Mutating a Minibinder Against an Alphaproteobacterial CYTH Domain-Containing Protein

The target is a CYTH domain-containing protein from Alphaproteobacteria, and the binder is a minibinder of 79 residues.

Target sequence: MALEVERKYLVVNDTWRGEAAASRHIEDHLIARFEGGKARVRLCEDQPTLTLKGERHGAARSEYHVSLTSDDAQGIISEFAKGPGLEKLRHEVKVGEHLWQVDEYLGPLLGLVTAEIELGAESEDFDIPEWTGREITGDTRLSSAVLAEASRDPNGAAQIITLYGVNAVGGSND

Starting binder sequence: GEEEEEEKLMKRVVREIFLVILAFMLGRISFVEALRRLAEIYNKYKAAVEGSPYLKILFRMYFNDAYEFLKEIRRQKRR

Structure prediction before any mutation:
């Protein structure tokens, strides 16, 4: 069973850094979008994977991960990906009994930080860390596709950082 | 004056970035550790440039350039 249940938040300060462990560089390449899902190739620690994601229903979404050889990953990216990948540094942060993944975006989106928690069930209780802000689970304004497009457009990237970056207060208009 | 203080600030940022790049070039730290250190420098100084749109742009350019340079070094090392 490949059903994943996760909730996602903006990160609004840096206090998580003192508890961060294991950091990984992730490069995500969107390969295809289709009705009910999408496909991506992820490069991480020299272990490329193809991921098929189903339609989101609340916090739940099916995900299927297939290991790729490096040659296949590069071929698929070269033939099907549109532009440079979306890159981030992923950190693991333990909060109570749960492991959070804090994603620091890199390149044009530097300053955007999000966090995810994977849950056993949608109703599972967990502690909300003080460094999290607004929940963005399923928020299409911050989907991976939107972020990838924004990272290729300096004005779009700047707007994302202004609205959602760490130390931003959403909708600041000063 | 303010321009001199801003210049001193940017020189400190550039120096700290350079030391990360140098450590990576010399093989003293991993690529992931270099990225982590760049992020820490970004976070250390981001508040100091917040009040100046010009400095914010320049500041972000420094980190984008550093990031691209680290990737180029990594690409060369993989050969």
């Amino acid at each position: 069973m490949a059903l994943e249940v996760e909730r996602k938040y903006l990160v609004v300060n840096d206090t998580w850094r003192g508890e961060a462990a294991a950091s990984r560089h992730i490069e995500d390449h969107l390969i295809a979008r289709f009705e009910g899902g999408k496909a991506r190739v992820r490069l991480c620690e020299d272990q490329p994977t193809l991921t098929l994601k189903g339609e989101r229903h609340g916090a739940a979404r099916s995900e299927y991960h297939v290991s790729l050889t490096s040659d296949d990953a590069q071929g698929i990216i070269s033939e099907f990906a549109k532009g440079p990948g979306l890159e981030k540094l992923r950190h693991e942060v333990k909060v109570g009994e749960h492991l959070w993944q804090v994603d620091e975006y890199l390149g044009p989106l530097l300053g955007l930080v999000t966090a995810e928690i994977e849950l056993g069930a949608e109703s599972e209780d967990f502690d909300i860390p003080e460094w999290t802000g607004r929940e963005i689970t399923g928020d299409t304004r911050l989907s991976s596709a939107v972020l990838a497009e924004a990272s290729r457009d300096p004005n779009g990237a700047a707007q994302i950082i202004t609205l959602y970056g760490v130390n931003a207060v959403g909708g600041s208009n000063d | 004056g303010e321009e001199e203080e801003e210049e001193k600030l940017m020189k400190r940022v550039v120096r700290e970035i350079f030391l990360v790049i140098l450590a990576f070039m010399l093989g003293r730290i991993s690529f992931v550790e270099a990225l982590r250190r760049l992020a820490e420098i970004y976070n250390k100084y981001k508040a100091a440039v917040e009040g100046s749109p010009y400095l914010k742009i320049l500041f972000r350019m420094y980190f984008n350039d550093a990031y691209e340079f680290l990737k180029e070094i990594r690409r060369q090392k993989r050969r």

The structures and the binding effects described here were all computed, and none was measured.

The first mutant carried a single substitution, L35Y, in the middle of the binder's helix 2. In the starting design, which served as the first current lead, Leu35 sat against His25 and Leu89 of the target. Predicted affinity was far lower, and the starting design was kept. The mutant was not placed on the target with confidence, so no new contacts can be described. Tyrosine is larger than leucine and carries a polar hydroxyl, and either feature may have suited this nonpolar contact poorly.

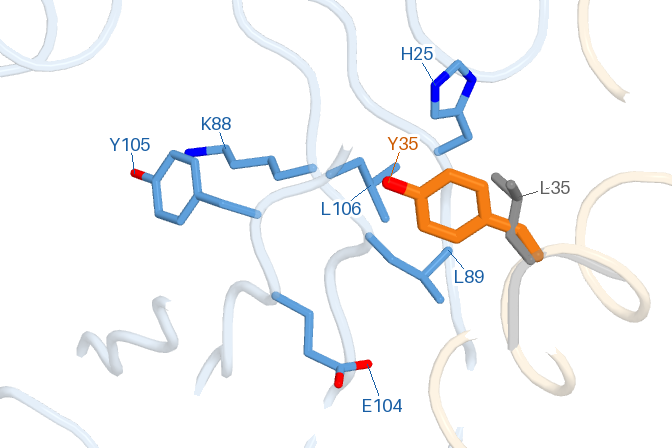
L35Y, with the old side chain in gray, the new one in orange and target residues including His25 and Leu89 in blue, laid onto the earlier design's pose. Each close-up shows one of several predicted models, with close polar atoms joined by dashes; a bond that most other predictions lack is treated as absent in the text.

The next mutant, V32R/K46T, changed two helix 2 residues. Val32 had rested on the target's Ser23, while Lys46 had formed a salt bridge with Asp14 and touched Asn167. The double mutant was inferior by the score, and the current lead did not change. Its pose was too uncertain to show what Arg32 or Thr46 did. Threonine is shorter than lysine and has no charge, so it probably could not replace lysine's contacts, but the pair does not reveal how much each substitution cost.

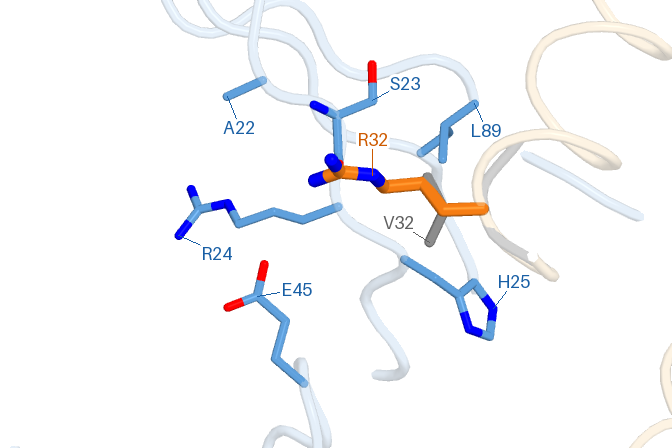
V32R laid onto the earlier design's pose, with target residues including Ser23 and His25.

N43E was tested alone. Asn43, also on helix 2, had been in contact with Asp14 of the target. The predicted effect was negative, and asparagine was retained. No reliable arrangement of the new side chain emerged. A likely reason is charge: glutamate and Asp14 are both negative and would be expected to repel each other.

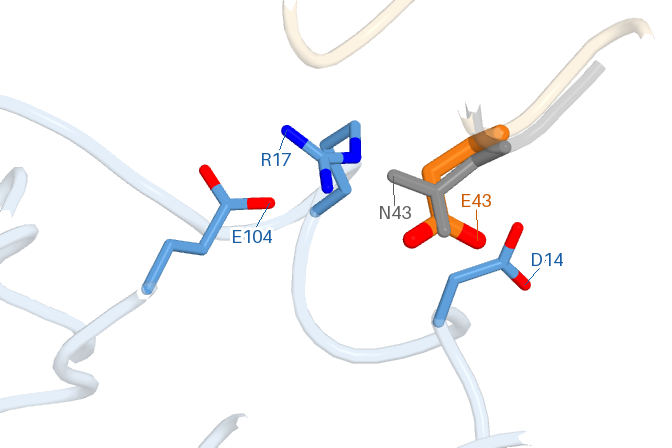
N43E near the target's Asp14, Arg17 and Glu104.

The mutant L35N/N64S returned to Leu35, with its contacts to His25 and Leu89, and added a change on helix 3, where Asn64 only grazed the target's Gly107 and Pro108. This combination was computed to be unfavorable and was set aside. Again the model gave no dependable view of the new contacts. Asparagine is polar and would be expected to pair less well than leucine with the nonpolar Leu89, though N64S may have contributed to the loss.

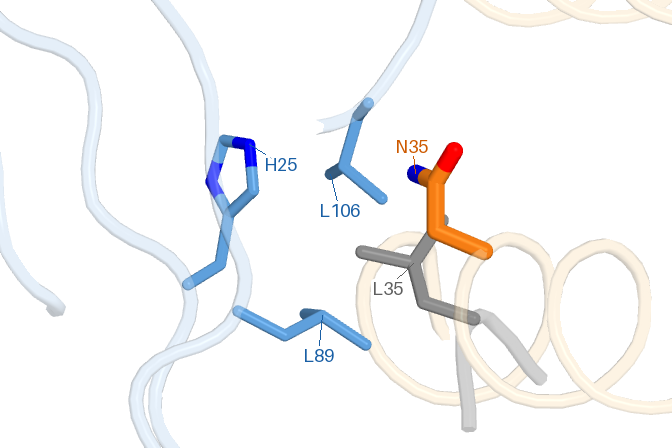
L35N near the target's His25, Leu89 and Leu106.

K46H/R60M altered two long, positively charged side chains. Lys46 still had its salt bridge with Asp14 and its contact with Asn167; Arg60, on helix 3, hydrogen-bonded to the backbone of the target's Pro108 and Leu110. Predicted affinity decreased, and both original residues stayed. The replacements could not be positioned confidently. Histidine is shorter than lysine and mostly uncharged, which may have weakened the contacts at position 46, but the share due to R60M is unknown.

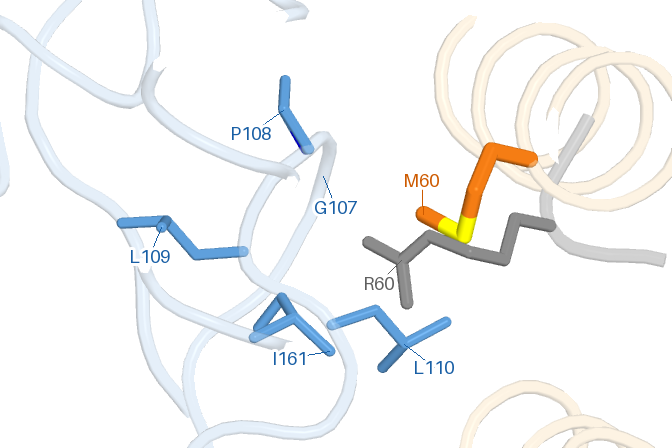
R60M near target residues including Pro108, Leu110 and Ile161.

In K46R/Y67W, Lys46 was replaced by another long, positive residue. Tyr67, on helix 3, had hydrogen-bonded to the target's Glu87 and lain against Glu87, Leu106 and Gly107. Predicted affinity was higher, and the double mutant became the current lead. Arg46 now touched Val166 and Asn167 and hydrogen-bonded to Asn167 through both its side chain and its backbone, although the salt bridge with Asp14 was gone. Trp67 lay against Glu87, Gly107 and Pro108. Nearby, Glu50 gained contact with Asn167, while Val32 lost Ser23 and Asn43 lost Asp14. Tryptophan's large aromatic surface may suit Pro108, but the benefit cannot be divided between the two substitutions.

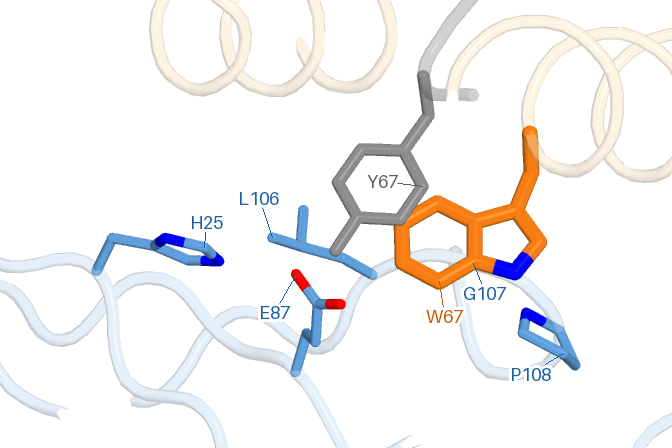
Y67W near target residues including Glu87, Gly107 and Pro108.

L22E/Y42H joined a helix 1 position with no steady target contact, Leu22, to a helix 2 position, Tyr42, which touched the target's Leu110 and Gly111. The predicted effect was positive and large, and both substitutions were carried forward. Glu22 still made no steady contact, and His42 kept only Leu110. Elsewhere, Val32 again met Ser23, and Asn43 both touched and hydrogen-bonded to Asp14; Glu50 lost Asn167 and Arg60 lost Ile161. The restored contacts may have helped, but those at the two substituted positions do not explain so large a gain.

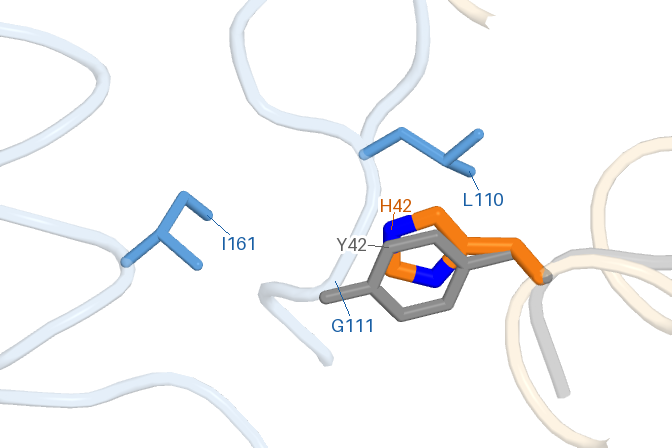
Y42H near the target's Leu110, Gly111 and Ile161.

N64L stood alone. Asn64 had still only grazed Gly107 and Pro108. The mutant was superior by the score and became the current lead. Leu64 settled against Pro108, and Arg60 gained a hydrogen bond to the backbone of the target's Pro154. Because nothing else was changed, the predicted gain belongs to this substitution, and a nonpolar side chain beside a proline is a plausible source of it.

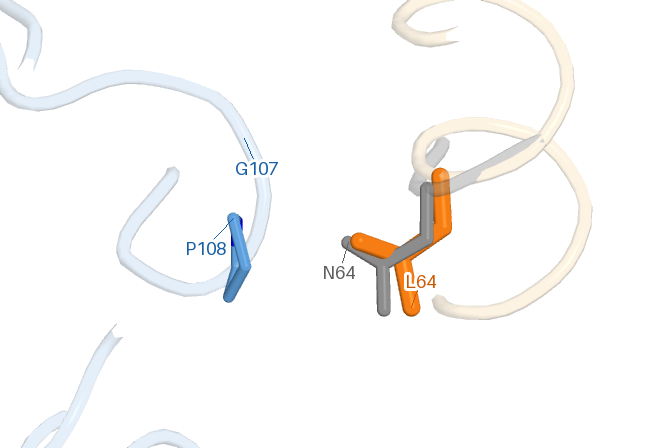
N64L near the target's Gly107 and Pro108.

R36K/K71R exchanged one positive residue for another at two places. Arg36, on helix 2, brushed the target's Ser23, Leu89 and His91; Lys71, on helix 3, held a salt bridge with Glu87. Predicted affinity was about the same, so the current lead stayed in place. Lys36 rested on Ser23 and Leu89, Arg71 kept the salt bridge, and Glu40 gained contact with the target's Arg17. Preserving the charge at both positions probably explains why so little changed.

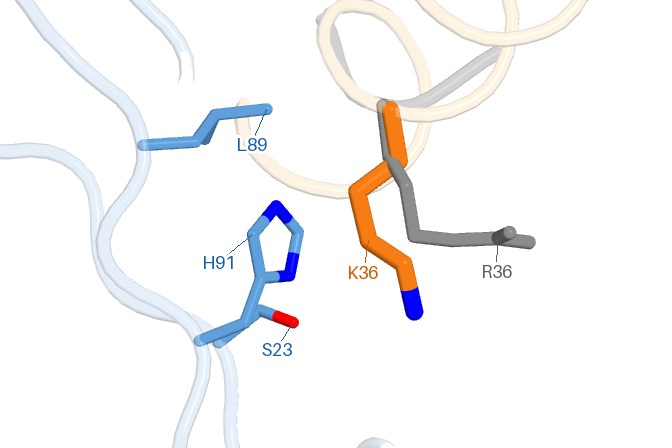
R36K near the target's Ser23, Leu89 and His91.

R60N was the next single substitution. By now Arg60 hydrogen-bonded to the backbone of Pro108 and Pro154 and touched Pro108 and Ala158. Its removal made almost no difference to predicted affinity, and arginine was kept. Asn60 had no steady target contact, while Trp67 gained one with Pro108. Asparagine is shorter and uncharged, so the lost contacts are unsurprising; the new one at Trp67 may have offset them.

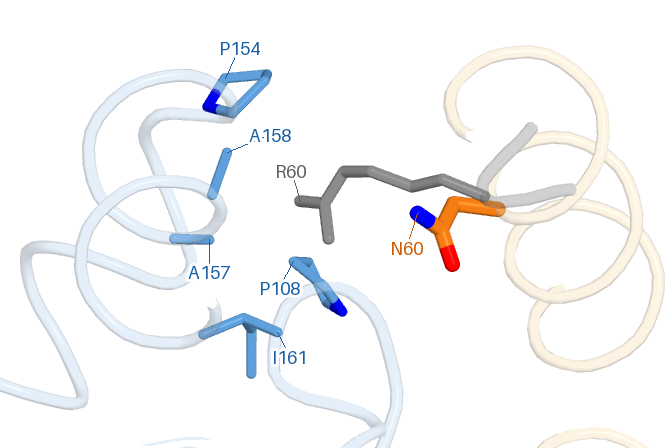
R60N near target residues including Pro108, Pro154 and Ala158.

F31M/L35R changed two neighbors on the same face of helix 2. Phe31 lay against His25, and Leu35 against His25 and Leu89. The mutant was computed to be strongly unfavorable and was not adopted. Its placement was too doubtful to show new contacts. Putting a charged arginine where leucine met Leu89 is a likely part of the problem, but F31M was not separated from it.

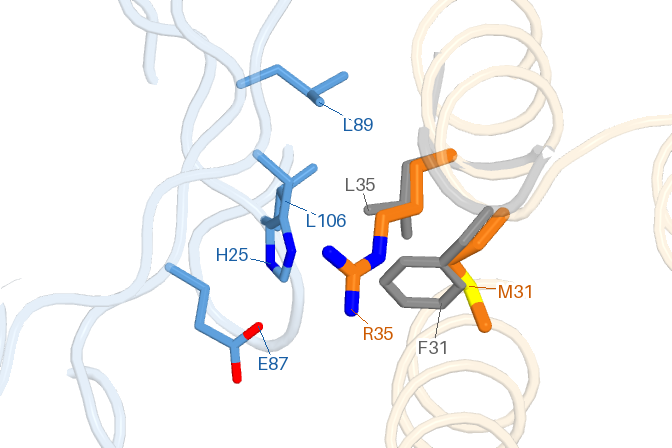
F31M/L35R laid onto the earlier design's pose, with target residues including His25 and Leu89.

V32A/R60Y trimmed Val32, which touched Ser23, and replaced Arg60, with its contacts to Pro108, Pro154 and Ala158. Predicted affinity fell sharply, and the current lead was unchanged. Ala32 touched His25 instead of Ser23, and Tyr60 kept only Pro108, including a hydrogen bond to its backbone. Leu35 exchanged Leu89 for Leu106, and Asn43 lost Asp14, even as Arg36 gained a hydrogen bond to Ser23 and Arg46 a salt bridge with Asp14. Since R60N had cost almost nothing, the loss of arginine's contacts is unlikely to be the whole cause; alanine's smaller size may matter, but the pair leaves this open.

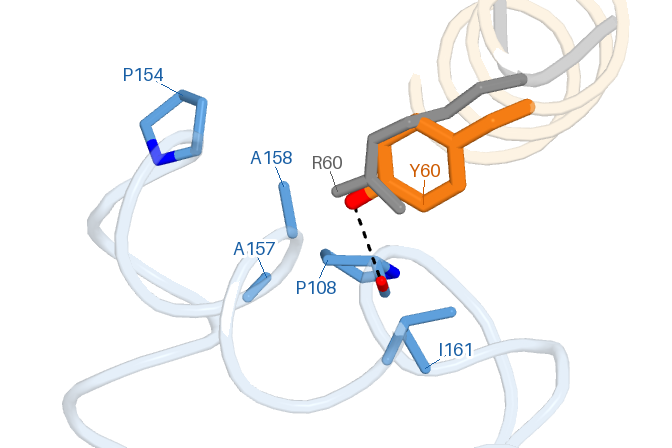
R60Y near target residues including Pro108, Pro154 and Ala158.

I17L/L55A affected helix 1 and helix 3, at two positions without steady target contact. By the score this mutant was superior, and it became the current lead. Neither Leu17 nor Ala55 touched the target. The one new contact was between Glu40 and Arg17, residues of opposite charge, which may have helped. Otherwise the contacts do not account for the improvement.

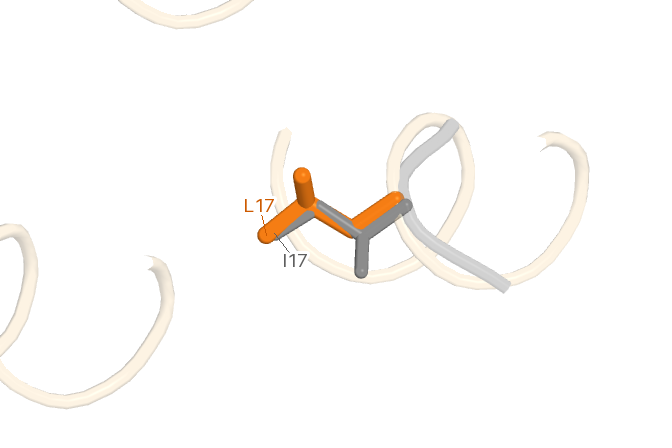
I17L, with no target residue close enough to be drawn.

L35F/E40S replaced Leu35, still against His25 and Leu89, and Glu40, which touched Arg17. The predicted effect was negative and large, and neither substitution was kept. Phe35 actually reached more of the target: His25, Glu87, Leu89 and Leu106. Ser40 touched nothing steadily. Arg36 gained a hydrogen bond to Ser23 and Arg74 a salt bridge with Glu87, but Val32 lost Ser23 and Asn43 lost Asp14. Phenylalanine's greater bulk may have disturbed those neighbors, though losing the charge of Glu40 could also have contributed.

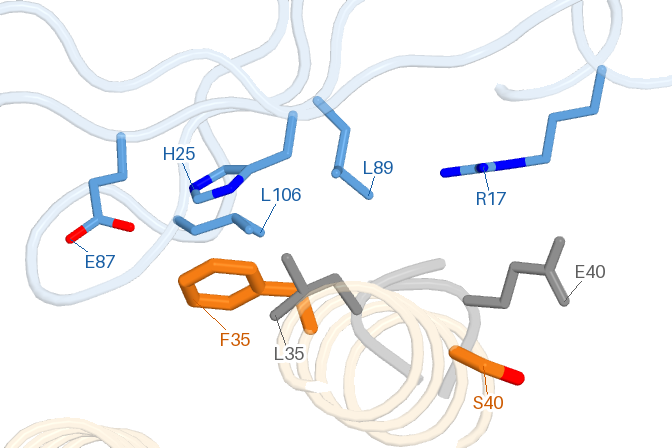
L35F/E40S near target residues including Arg17, His25 and Leu89.

F31G/E40M removed the side chain of Phe31, which lay against His25, and the charge of Glu40, which met Arg17. Predicted affinity was lower, and the current lead held. Gly31 made no steady contact, while Met40 still touched Arg17. Val32 moved from Ser23 to His25, Leu35 moved from Leu89 to Leu106, Glu50 gained Asn167 and Leu64 lost Gly107. The missing aromatic ring is a reasonable suspect, but E40M was present too.

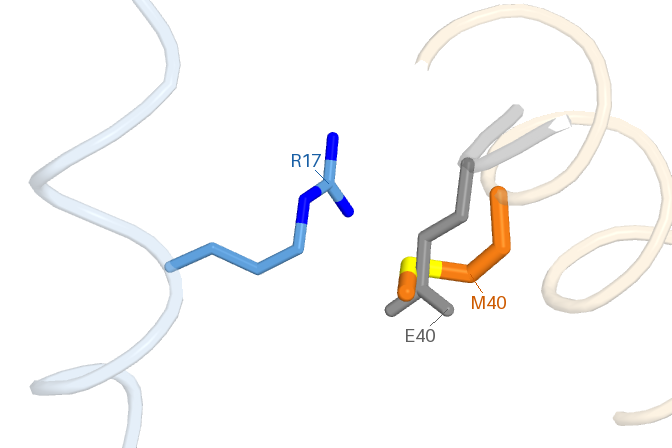
E40M near the target's Arg17.

F31I tested position 31 by itself, again replacing the phenylalanine that touched His25. This was computed to be unfavorable, and phenylalanine remained. Ile31 had no steady target contact. Leu35 gained Leu106, but Arg36 lost Leu89, Glu40 lost Arg17 and Leu64 lost Gly107. Isoleucine is nonpolar but smaller and not aromatic, which suggests that greasiness alone is not enough beside His25.

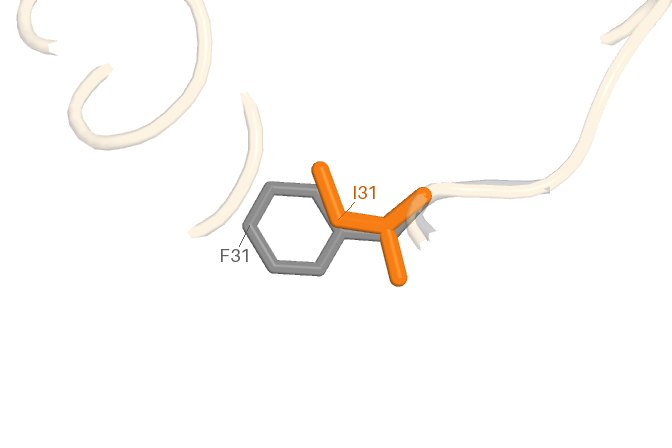
F31I, with the old binder laid onto the new pose and no target residue close enough to be drawn.

A39K/N43Y changed two more helix 2 residues. Ala39 just grazed the target's Glu104 and Leu110, and Asn43 touched and hydrogen-bonded to Asp14. Predicted affinity was much lower, and the current lead was retained. Lys39 formed a salt bridge with Glu104 and touched Leu110, but it also sat near the like-charged Arg17. Tyr43 only skimmed Leu110 and Gly111. The whole pose shifted: Val32 traded Ser23 for His25, Leu35 and Arg36 lost Leu89, Phe63 gained Gly107 and Leu64 gained Pro154. The new salt bridge evidently did not compensate, perhaps because the bulkier tyrosine could not replace asparagine at Asp14.

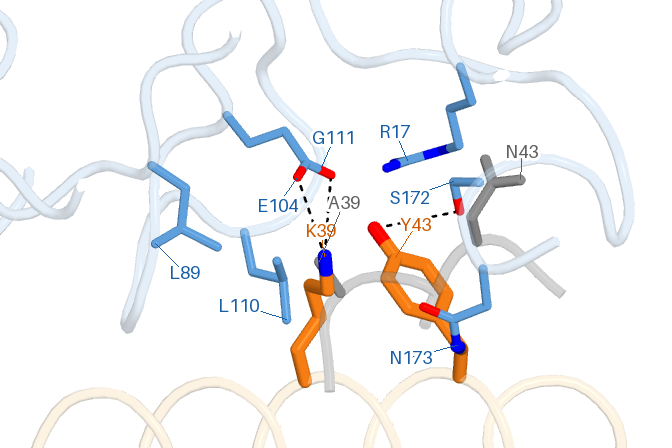
A39K/N43Y near target residues including Arg17, Glu104 and Leu110.

The overall best was therefore the I17L/L55A mutant, which also carried L22E, Y42H, K46R, N64L and Y67W. Its predicted affinity was far higher than that of the starting design.

Best binder sequence: GEEEEEEKLMKRVVRELFLVIEAFMLGRISFVEALRRLAEIHNKYRAAVEGSPYAKILFRMYFLDAWEFLKEIRRQKRR

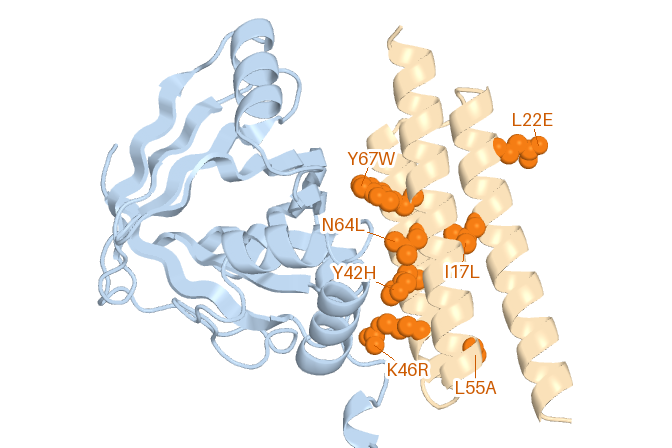
The whole final complex, with the target in pale blue, the binder in pale orange and the side chains that differ from the start as orange spheres.

For this target, the predictions favor a helix 2 with phenylalanine at position 31, against His25, and leucine at 35, against His25 and Leu89. Every replacement tried at either position scored worse, including F31I and L35Y alone. Valine at 32 is best kept near Ser23, although arginine and alanine were tested there only in pairs. Asparagine at 43 suits Asp14: glutamate failed alone, and tyrosine failed in a pair. Position 46 appears to want a long, positive side chain near Asn167. Glutamate at 40 may be worth keeping opposite Arg17, but its replacements were never tested alone.

On helix 3, leucine at 64 has the clearest support, beside Gly107 and Pro108. Tryptophan at 67 and, on helix 2, histidine at 42 came with improvements, but only in pairs. A positive residue at 71 keeps the salt bridge with Glu87, and lysine and arginine looked interchangeable there. Arg60 makes several contacts, yet asparagine was predicted to do about as well. What the predictions warn against is polar, charged or bulkier side chains at 35, negative charge beside Asp14, and judging a substitution by its contacts alone: Phe35 gained contacts in a mutant that lost predicted affinity, while changes away from the interface accompanied gains.